# An antibody Fv against a GST N-terminal domain-containing protein

An aspartate near the start of a helix, the last in a tight cluster of acidic residues, marked this site on a GST N-terminal domain-containing protein. Around the cluster lay a hydrophobic strand, a glutamate-bearing loop and a proline–tyrosine pair.

Target sequence: MLELYHFESCPYCQKVRNKLEELDVSYVSHPSLQGSRNRERAKKLTAEVQFPLLVDTDRNVVMIESDDICKYLEEHYGKRKS

Starting Fv: VH: EVQLVESGGGLVQPKGSLKLSCAASGFLFSLRIMNWVRQAPGKGLEWVARIRSKPNNYVTYYADSVKDRFTISRDDSQSMLYLQMNNLKTEDTAMYYCVRSRFDYWGQGTSVTVSS VL: DIQMTQSPASLSASVGETVTITCRASGNNVDDVAWFQQKQGKSPQLLVYNTKNLADGVPSRFSGSGSGTQYSLKINSLQPEDFGSYYCQHNSKMPLTFGGGTKLEIK

Predicted starting complex, target first:
Amino acid sequence: MLELYHFESCPYCQKVRNKLEELDVSYVSHPSLQGSRNRERAKKLTAEVQFPLLVDTDRNVVMIESDDICKYLEEHYGKRKS
Amino acid sequence: EVQLVESGGGLVQPKGSLKLSCAASGFLFSLRIMNWVRQAPGKGLEWVARIRSKPNNYVTYYADSVKDRFTISRDDSQSMLYLQMNNLKTEDTAMYYCVRSRFDYWGQGTSVTVSS
Amino acid sequence: DIQMTQSPASLSASVGETVTITCRASGNNVDDVAWFQQKQGKSPQLLVYNTKNLADGVPSRFSGSGSGTQYSLKINSLQPEDFGSYYCQHNSKMPLTFGGGTKLEIK
């Protein structure tokens, strides 16, 4: 299961959302505005708050960096047909 | 506080070798894409190399000008970035910067001079 | 490979003036352009990322714009600390390339 910690005004988060849409991949959205529960959960995952943050529970992966995340998504989810 | 501190620069003869280091602190180095960028004296900026994080198997990229001569590598346990430079040429003379991805933080640079 | 053609190569301006620096990409689908400032003897510093977003701590007199092959950095009401060199960069695909730079000097 893919999970994305992000917020709407984050430009790098938009790059990851665009990639997920391009690949037709479903994911759990965790809106992570300042003060939110999801922001506190993100801190526990990386000890440092950076967005976007991707979690892939099927592969036990936690990632930041939109460019890295998009590369990862293309490699592991880009062969899927809908 | 994010810090990137380069070292290992110096004077070297053509066809020589040199290994640059960058000590990173103040952020989760293991999760970040890292780069080397260089600037020849009085010239502009040139991207040299990039290395991805572990989930992307540390995949590397190089500018054509350095391909097969330079090797970027990292040690996530020590938060260190490296650039091994072999078969050096005079055109490799530059200030070399360690740069975090998205290019938001740059080190102070380490100077490399390749001269006979 | 995408090349960034930056103009002008040098520019003289007075404090209080507004200036625009441009970069033209040699290929289409360049949409992640960054702008950097480098003061003499210092490391470059990020000003603008993703074409139009200001980096943290960058004054609002700086703005980035562009699409397709044309990109610009605008500096309104120049301050003494704004003089130095400016570079554009694309981050759309490998290899990453910088523009040739613009030296902004006080008139």

All structures and outcomes were computed, so statements about binding describe predicted interface quality, untested by experiment. H: and L: mark the binder's heavy and light chains, target residues have no prefix, and numbering is sequential along each chain. Each mutant was made from and compared with the baseline, the best design up to that point.

## The heavy-chain loops and the acidic cluster

The first mutant combined H:R32V, H:R50H and H:N56R, and its predicted affinity was far lower. H:Arg32 had formed a salt bridge with Glu65, as had H:Arg50 with Asp67, while H:Asn56 had hydrogen-bonded to Asp68. The mutant could not be placed reliably, but losing charge pairing was a plausible cause.

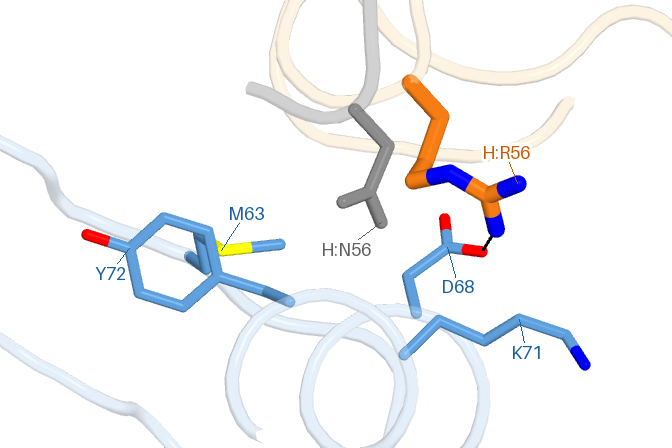
H:N56R beside Asp68, Lys71 and Tyr72, with the old side chain gray, the new one orange and target residues blue. Each close-up shows one of several predicted models, with close polar atoms joined by dashes; only those that persist from model to model count as bonds in the text.

H:L28K, H:I33W and H:R52Y together lowered predicted affinity sharply. H:Leu28 had rested against Thr46 and Glu48, and H:Ile33 against Asp67 and Asp68, both salt-bridge partners of H:Arg52. No dependable complex emerged. The aromatic rings may have crowded the aspartates without balancing their charge.

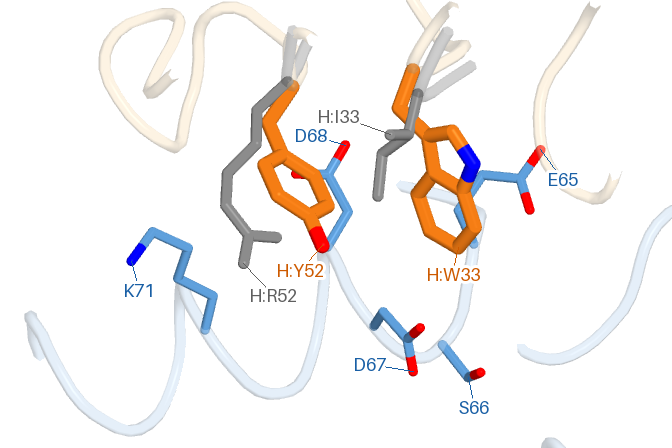
H:I33W and H:R52Y near Glu65, Asp67, Asp68 and Lys71.

With H:F27Y, H:N56R, H:S101Y and L:N50D, predicted affinity was much lower. H:Phe27 and L:Asn50 had only grazed the target, whereas H:Asn56 and H:Ser101 had hydrogen-bonded to Asp68 and Glu65, respectively. Enlarging those compact polar residues was the likelier problem, though the binding geometry was too uncertain to tell.

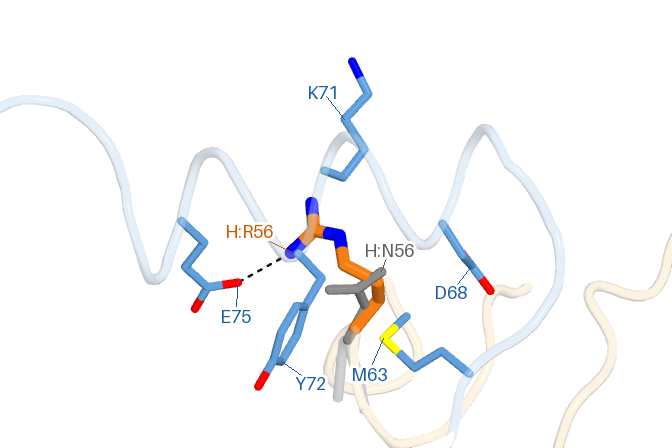
H:N56R with Asp68, Lys71, Tyr72 and Glu75.

The single replacement H:S53D gave far lower predicted affinity. The serine had hydrogen-bonded to Asp68 through both backbone and side chain. Although the new contacts were unresolved, aspartate would put a negative charge beside Asp68, suggesting repulsion.

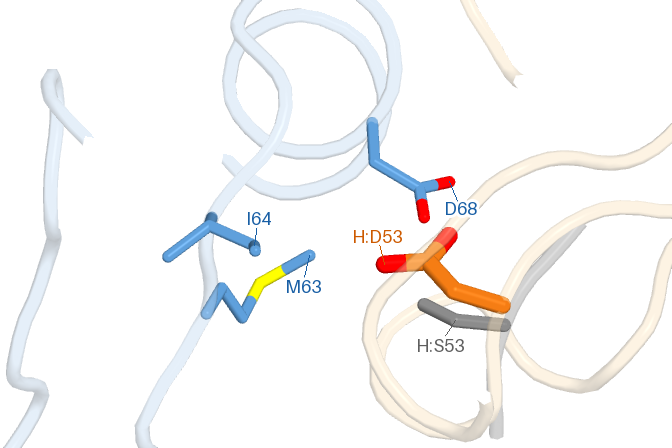
H:S53D laid onto the baseline pose, near Met63, Ile64 and Asp68.

Next came H:F27Y, H:L28K, H:R32G and H:S53Q, and predicted affinity fell steeply. Glycine removed the arginine side chain that had reached Gln50, Ile64 and Glu65, and glutamine lengthened the residue facing Asp68. Without a trustworthy structure, the effects could not be separated. The starting design remained the baseline.

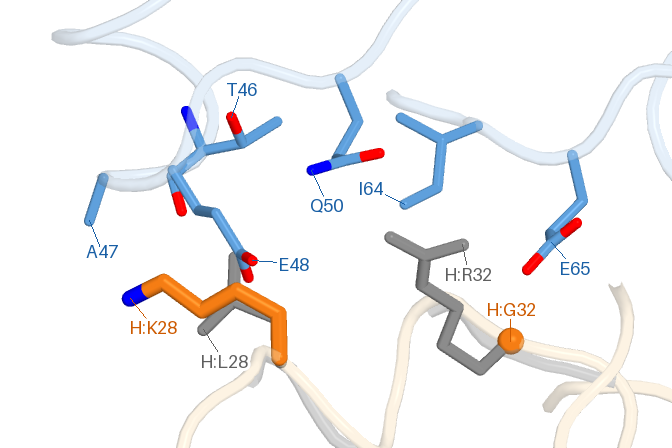
H:R32G and H:L28K laid onto the baseline pose, near Thr46, Glu48, Gln50 and Glu65.

## The light chain at Pro11 and Tyr12

The framework replacement L:Y49R raised predicted affinity and was carried forward. Tyrosine had lain against Pro11 and Tyr12, while arginine kept only Tyr12. Elsewhere, H:Pro55 gained packing against Tyr72, and H:Asn56 a hydrogen bond to its backbone. However, L:Asn53 left Pro11, and H:Arg102 lost its Glu65 salt bridge and approached the like-charged Lys15. These mixed changes did not clearly explain the gain.

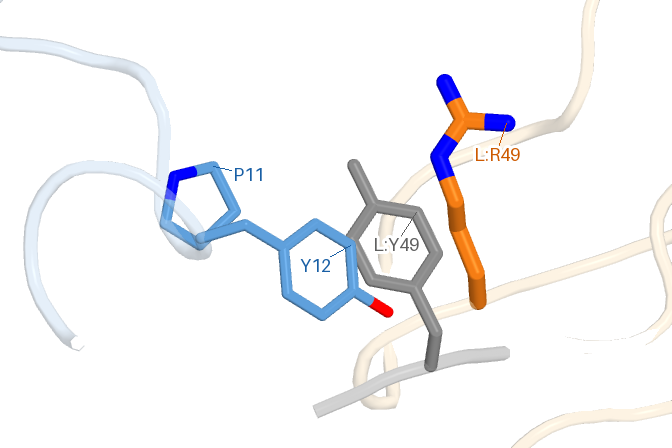
L:Y49R beside Pro11 and Tyr12.

## Around Asp68 and the Glu48 loop

H:I33L alone made predicted affinity far lower. In this baseline, isoleucine touched Glu65 and Asp68, but leucine reached only Asp68. These isomers branch at different carbons, so shape probably mattered, although the contact change seemed small for so large a drop.

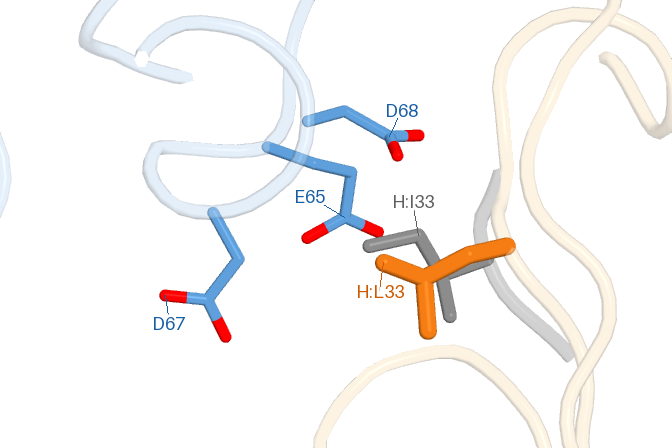
H:I33L beside Glu65, Asp67 and Asp68.

A mutant carrying H:L31S, H:I33K, H:N56W and H:S101H had much lower predicted affinity. H:Leu31 had leaned on Thr46 and Ile64, and H:Asn56 and H:Ser101 had supplied hydrogen bonds around the acidic cluster. No reliable arrangement was found. Adding lysine near the acids was evidently insufficient, perhaps because the replacements spoiled the fit.

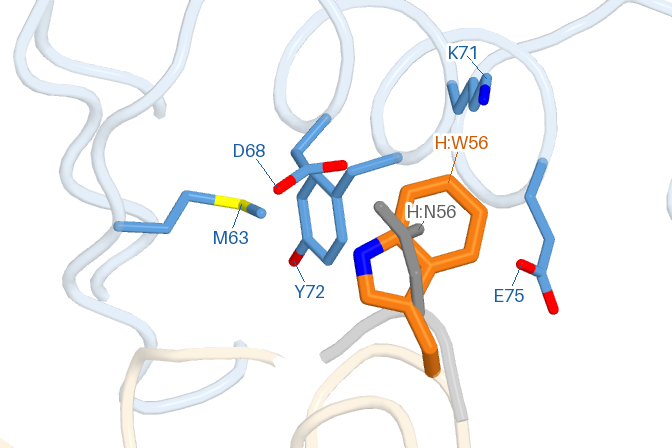
H:N56W near Met63, Asp68, Lys71 and Tyr72.

Combining H:L28I, H:I33S and H:S53V gave higher predicted affinity and a new baseline. H:Ile28 kept the backbone hydrogen bond and packing with Glu48 while exchanging Thr46 for Ala47. At Asp68, roles were swapped: H:Ser33 now offered a hydrogen bond, and H:Val53 packed where serine had bonded.

H:Arg100 also gained a salt bridge to Glu48 and H:Asn57 a hydrogen bond to Glu75, although H:Asn56 lost its hydrogen bond to the Asp68 side chain. The new serine may have compensated for the old one, but no replacement was tested alone.

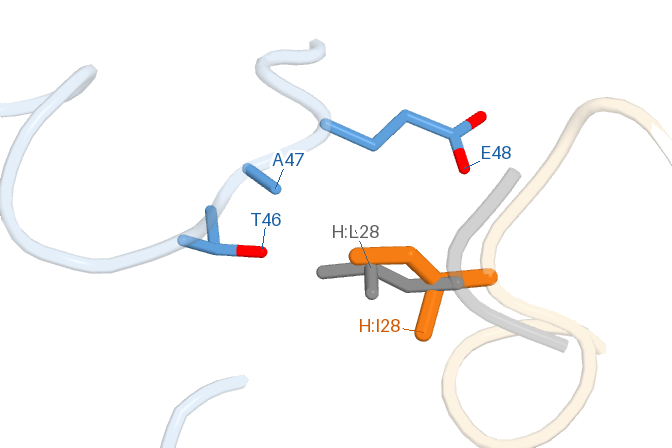
H:L28I beside Thr46, Ala47 and Glu48.

After H:I28K, H:R50L and H:R52G, predicted affinity was lower. H:Lys28 retained the backbone hydrogen bond to Glu48 but neither packed nor formed a salt bridge there. H:Leu50 and H:Gly52 made no lasting contact, so the arginines' salt bridges to the aspartates vanished, a likely contributor to the decline.

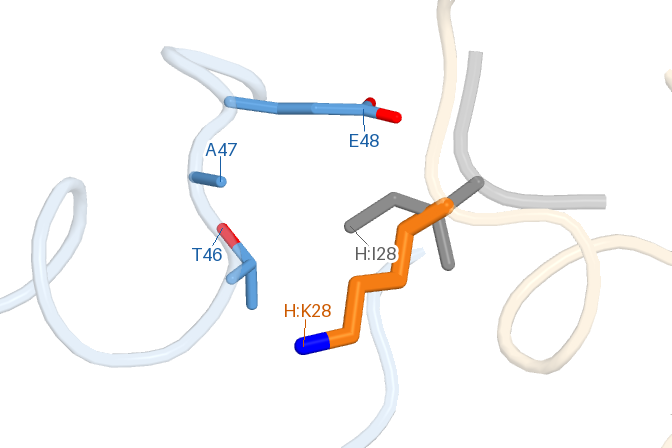
H:I28K beside Thr46, Ala47 and Glu48.

H:F27K, H:I28F, H:R32N and H:R102K brought predicted affinity far below the baseline. H:Arg32 had paired with Glu48 and Glu65, and H:Arg102 had by then regained its Glu65 bridge. In the mutant the binder shifted, H:Asn32 merely brushed Ile64 and Glu65, and H:Lys102 engaged only Gln50. H:Phe28 lacked the backbone bond to Glu48, and H:Ser101 let go of Glu65. Leaving these glutamates poorly partnered probably hurt.

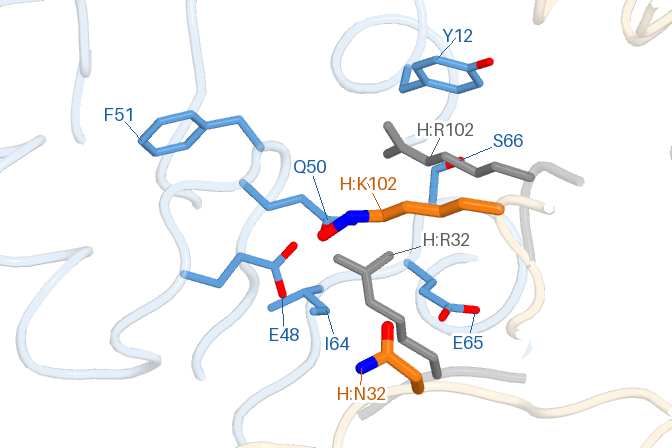
H:R102K and H:R32N among Tyr12, Glu48, Gln50 and Glu65.

## Both chains across the site

The set H:V53I, L:R49Y, L:N50Y and L:L96Y raised predicted affinity and became the baseline. H:Ile53 stayed against Asp68, and the restored L:Tyr49 against Tyr12. L:Tyr50 covered both Pro11 and Tyr12, where asparagine had met only the proline, while L:Tyr96 just reached Asp67. Aromatic rings sit well against proline and tyrosine, so broader packing may have helped, though its contribution was not isolated.

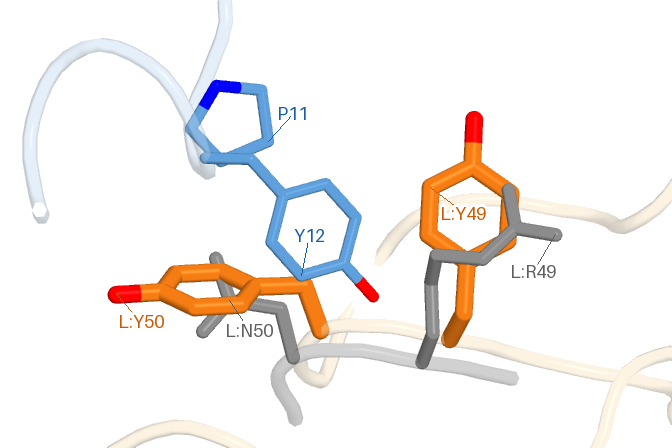
L:N50Y and L:R49Y beside Pro11 and Tyr12.

H:F27H left predicted affinity essentially unchanged and was not kept. Either ring only skimmed Glu48, consistent with a peripheral position. A salt bridge from H:Arg50 to Asp67, absent in this baseline, reappeared without evident benefit.

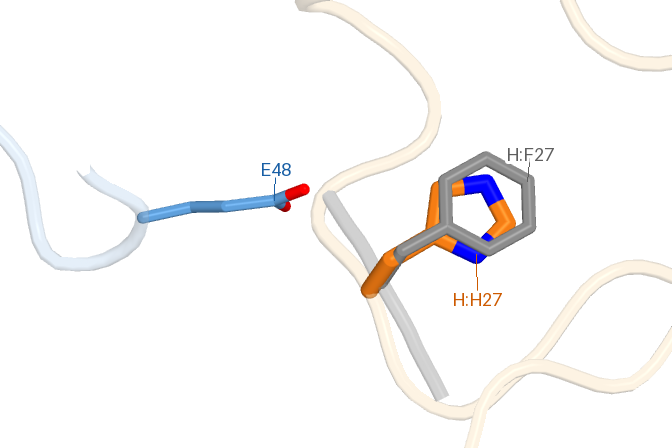
H:F27H beside Glu48.

With H:I28Y, H:R32P, H:R50W and H:N56W, predicted affinity dropped greatly. The modelled placement was unreliable, but proline could not reproduce the salt bridges of H:Arg32 and may have distorted the loop. The large rings may also have crowded Glu48 and Asp68.

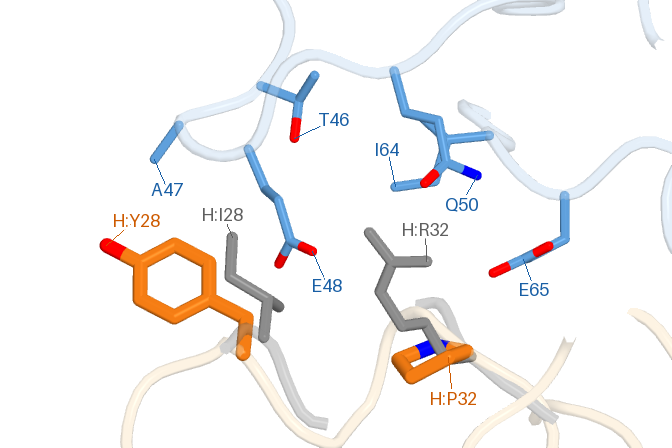
H:I28Y and H:R32P laid onto the baseline pose, near Ala47, Glu48, Gln50 and Glu65.

H:I28P, H:R32H, H:I53L and L:N53S yielded lower predicted affinity. H:Pro28, having no amide hydrogen, lost the backbone bond to Glu48. H:His32 made hydrogen bonds to Glu48 and Glu65 in place of salt bridges. H:Leu53 and L:Ser53 kept their predecessors' contacts, making the first two replacements the likelier causes.

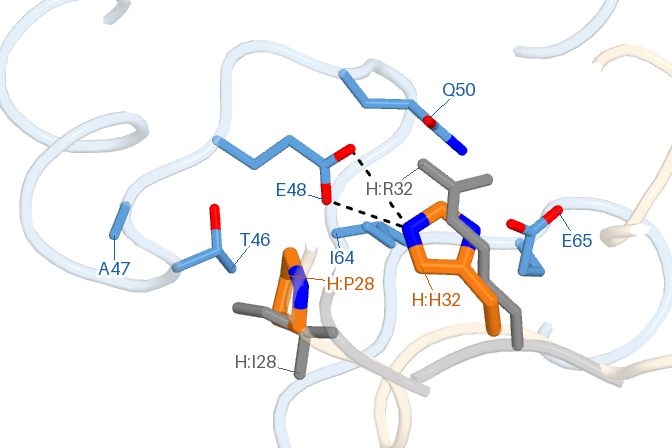
H:R32H and H:I28P near Glu48, Ile64 and Glu65.

## The whole interface

The best design was the mutant that introduced H:V53I, L:R49Y, L:N50Y and L:L96Y. Its predicted affinity was far higher than that of the start, from which it differed by H:L28I, H:I33S, H:S53I, L:N50Y and L:L96Y.

Final Fv: VH: EVQLVESGGGLVQPKGSLKLSCAASGFIFSLRSMNWVRQAPGKGLEWVARIRIKPNNYVTYYADSVKDRFTISRDDSQSMLYLQMNNLKTEDTAMYYCVRSRFDYWGQGTSVTVSS VL: DIQMTQSPASLSASVGETVTITCRASGNNVDDVAWFQQKQGKSPQLLVYYTKNLADGVPSRFSGSGSGTQYSLKINSLQPEDFGSYYCQHNSKMPYTFGGGTKLEIK

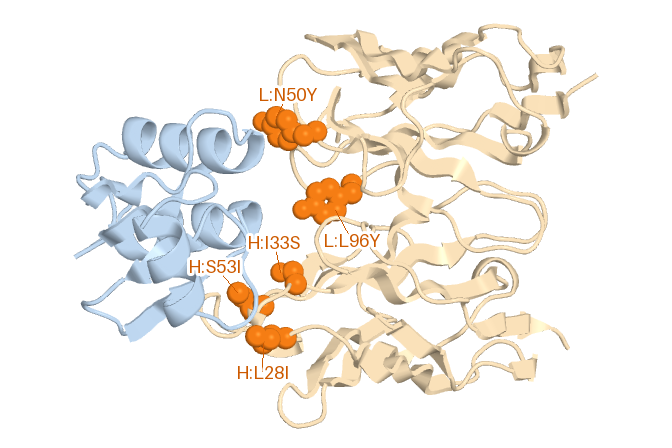
The final complex, with the target pale blue, the binder pale orange and side chains that differ from the start as orange spheres.

The predictions favored arginines facing the target's acids: H:Arg32 at Glu48 and Glu65, H:Arg52 at Asp67 and Asp68, H:Arg100 at Glu48 and H:Arg102 at Glu65. Among them, compact polar residues supplied hydrogen bonds, H:Ser33 and H:Asn56 to Asp68 and H:Ser101 to Glu65.

For packing, they favored a combination of branched hydrophobic residues and rings. H:Ile28 met the Glu48 loop with its backbone free to bond, H:Leu31 met Ile64, H:Ile53 met Asp68, and H:Pro55 covered Val61, Met63 and Tyr72. L:Tyr49 and L:Tyr50 lined the Pro11–Tyr12 patch.

The clearest things to avoid were aspartate at H:53 and leucine at H:33, each tested alone. Combined replacements also argued, less directly, against removing H:Arg32 or H:Arg52 and against bulky side chains at H:56 or H:101.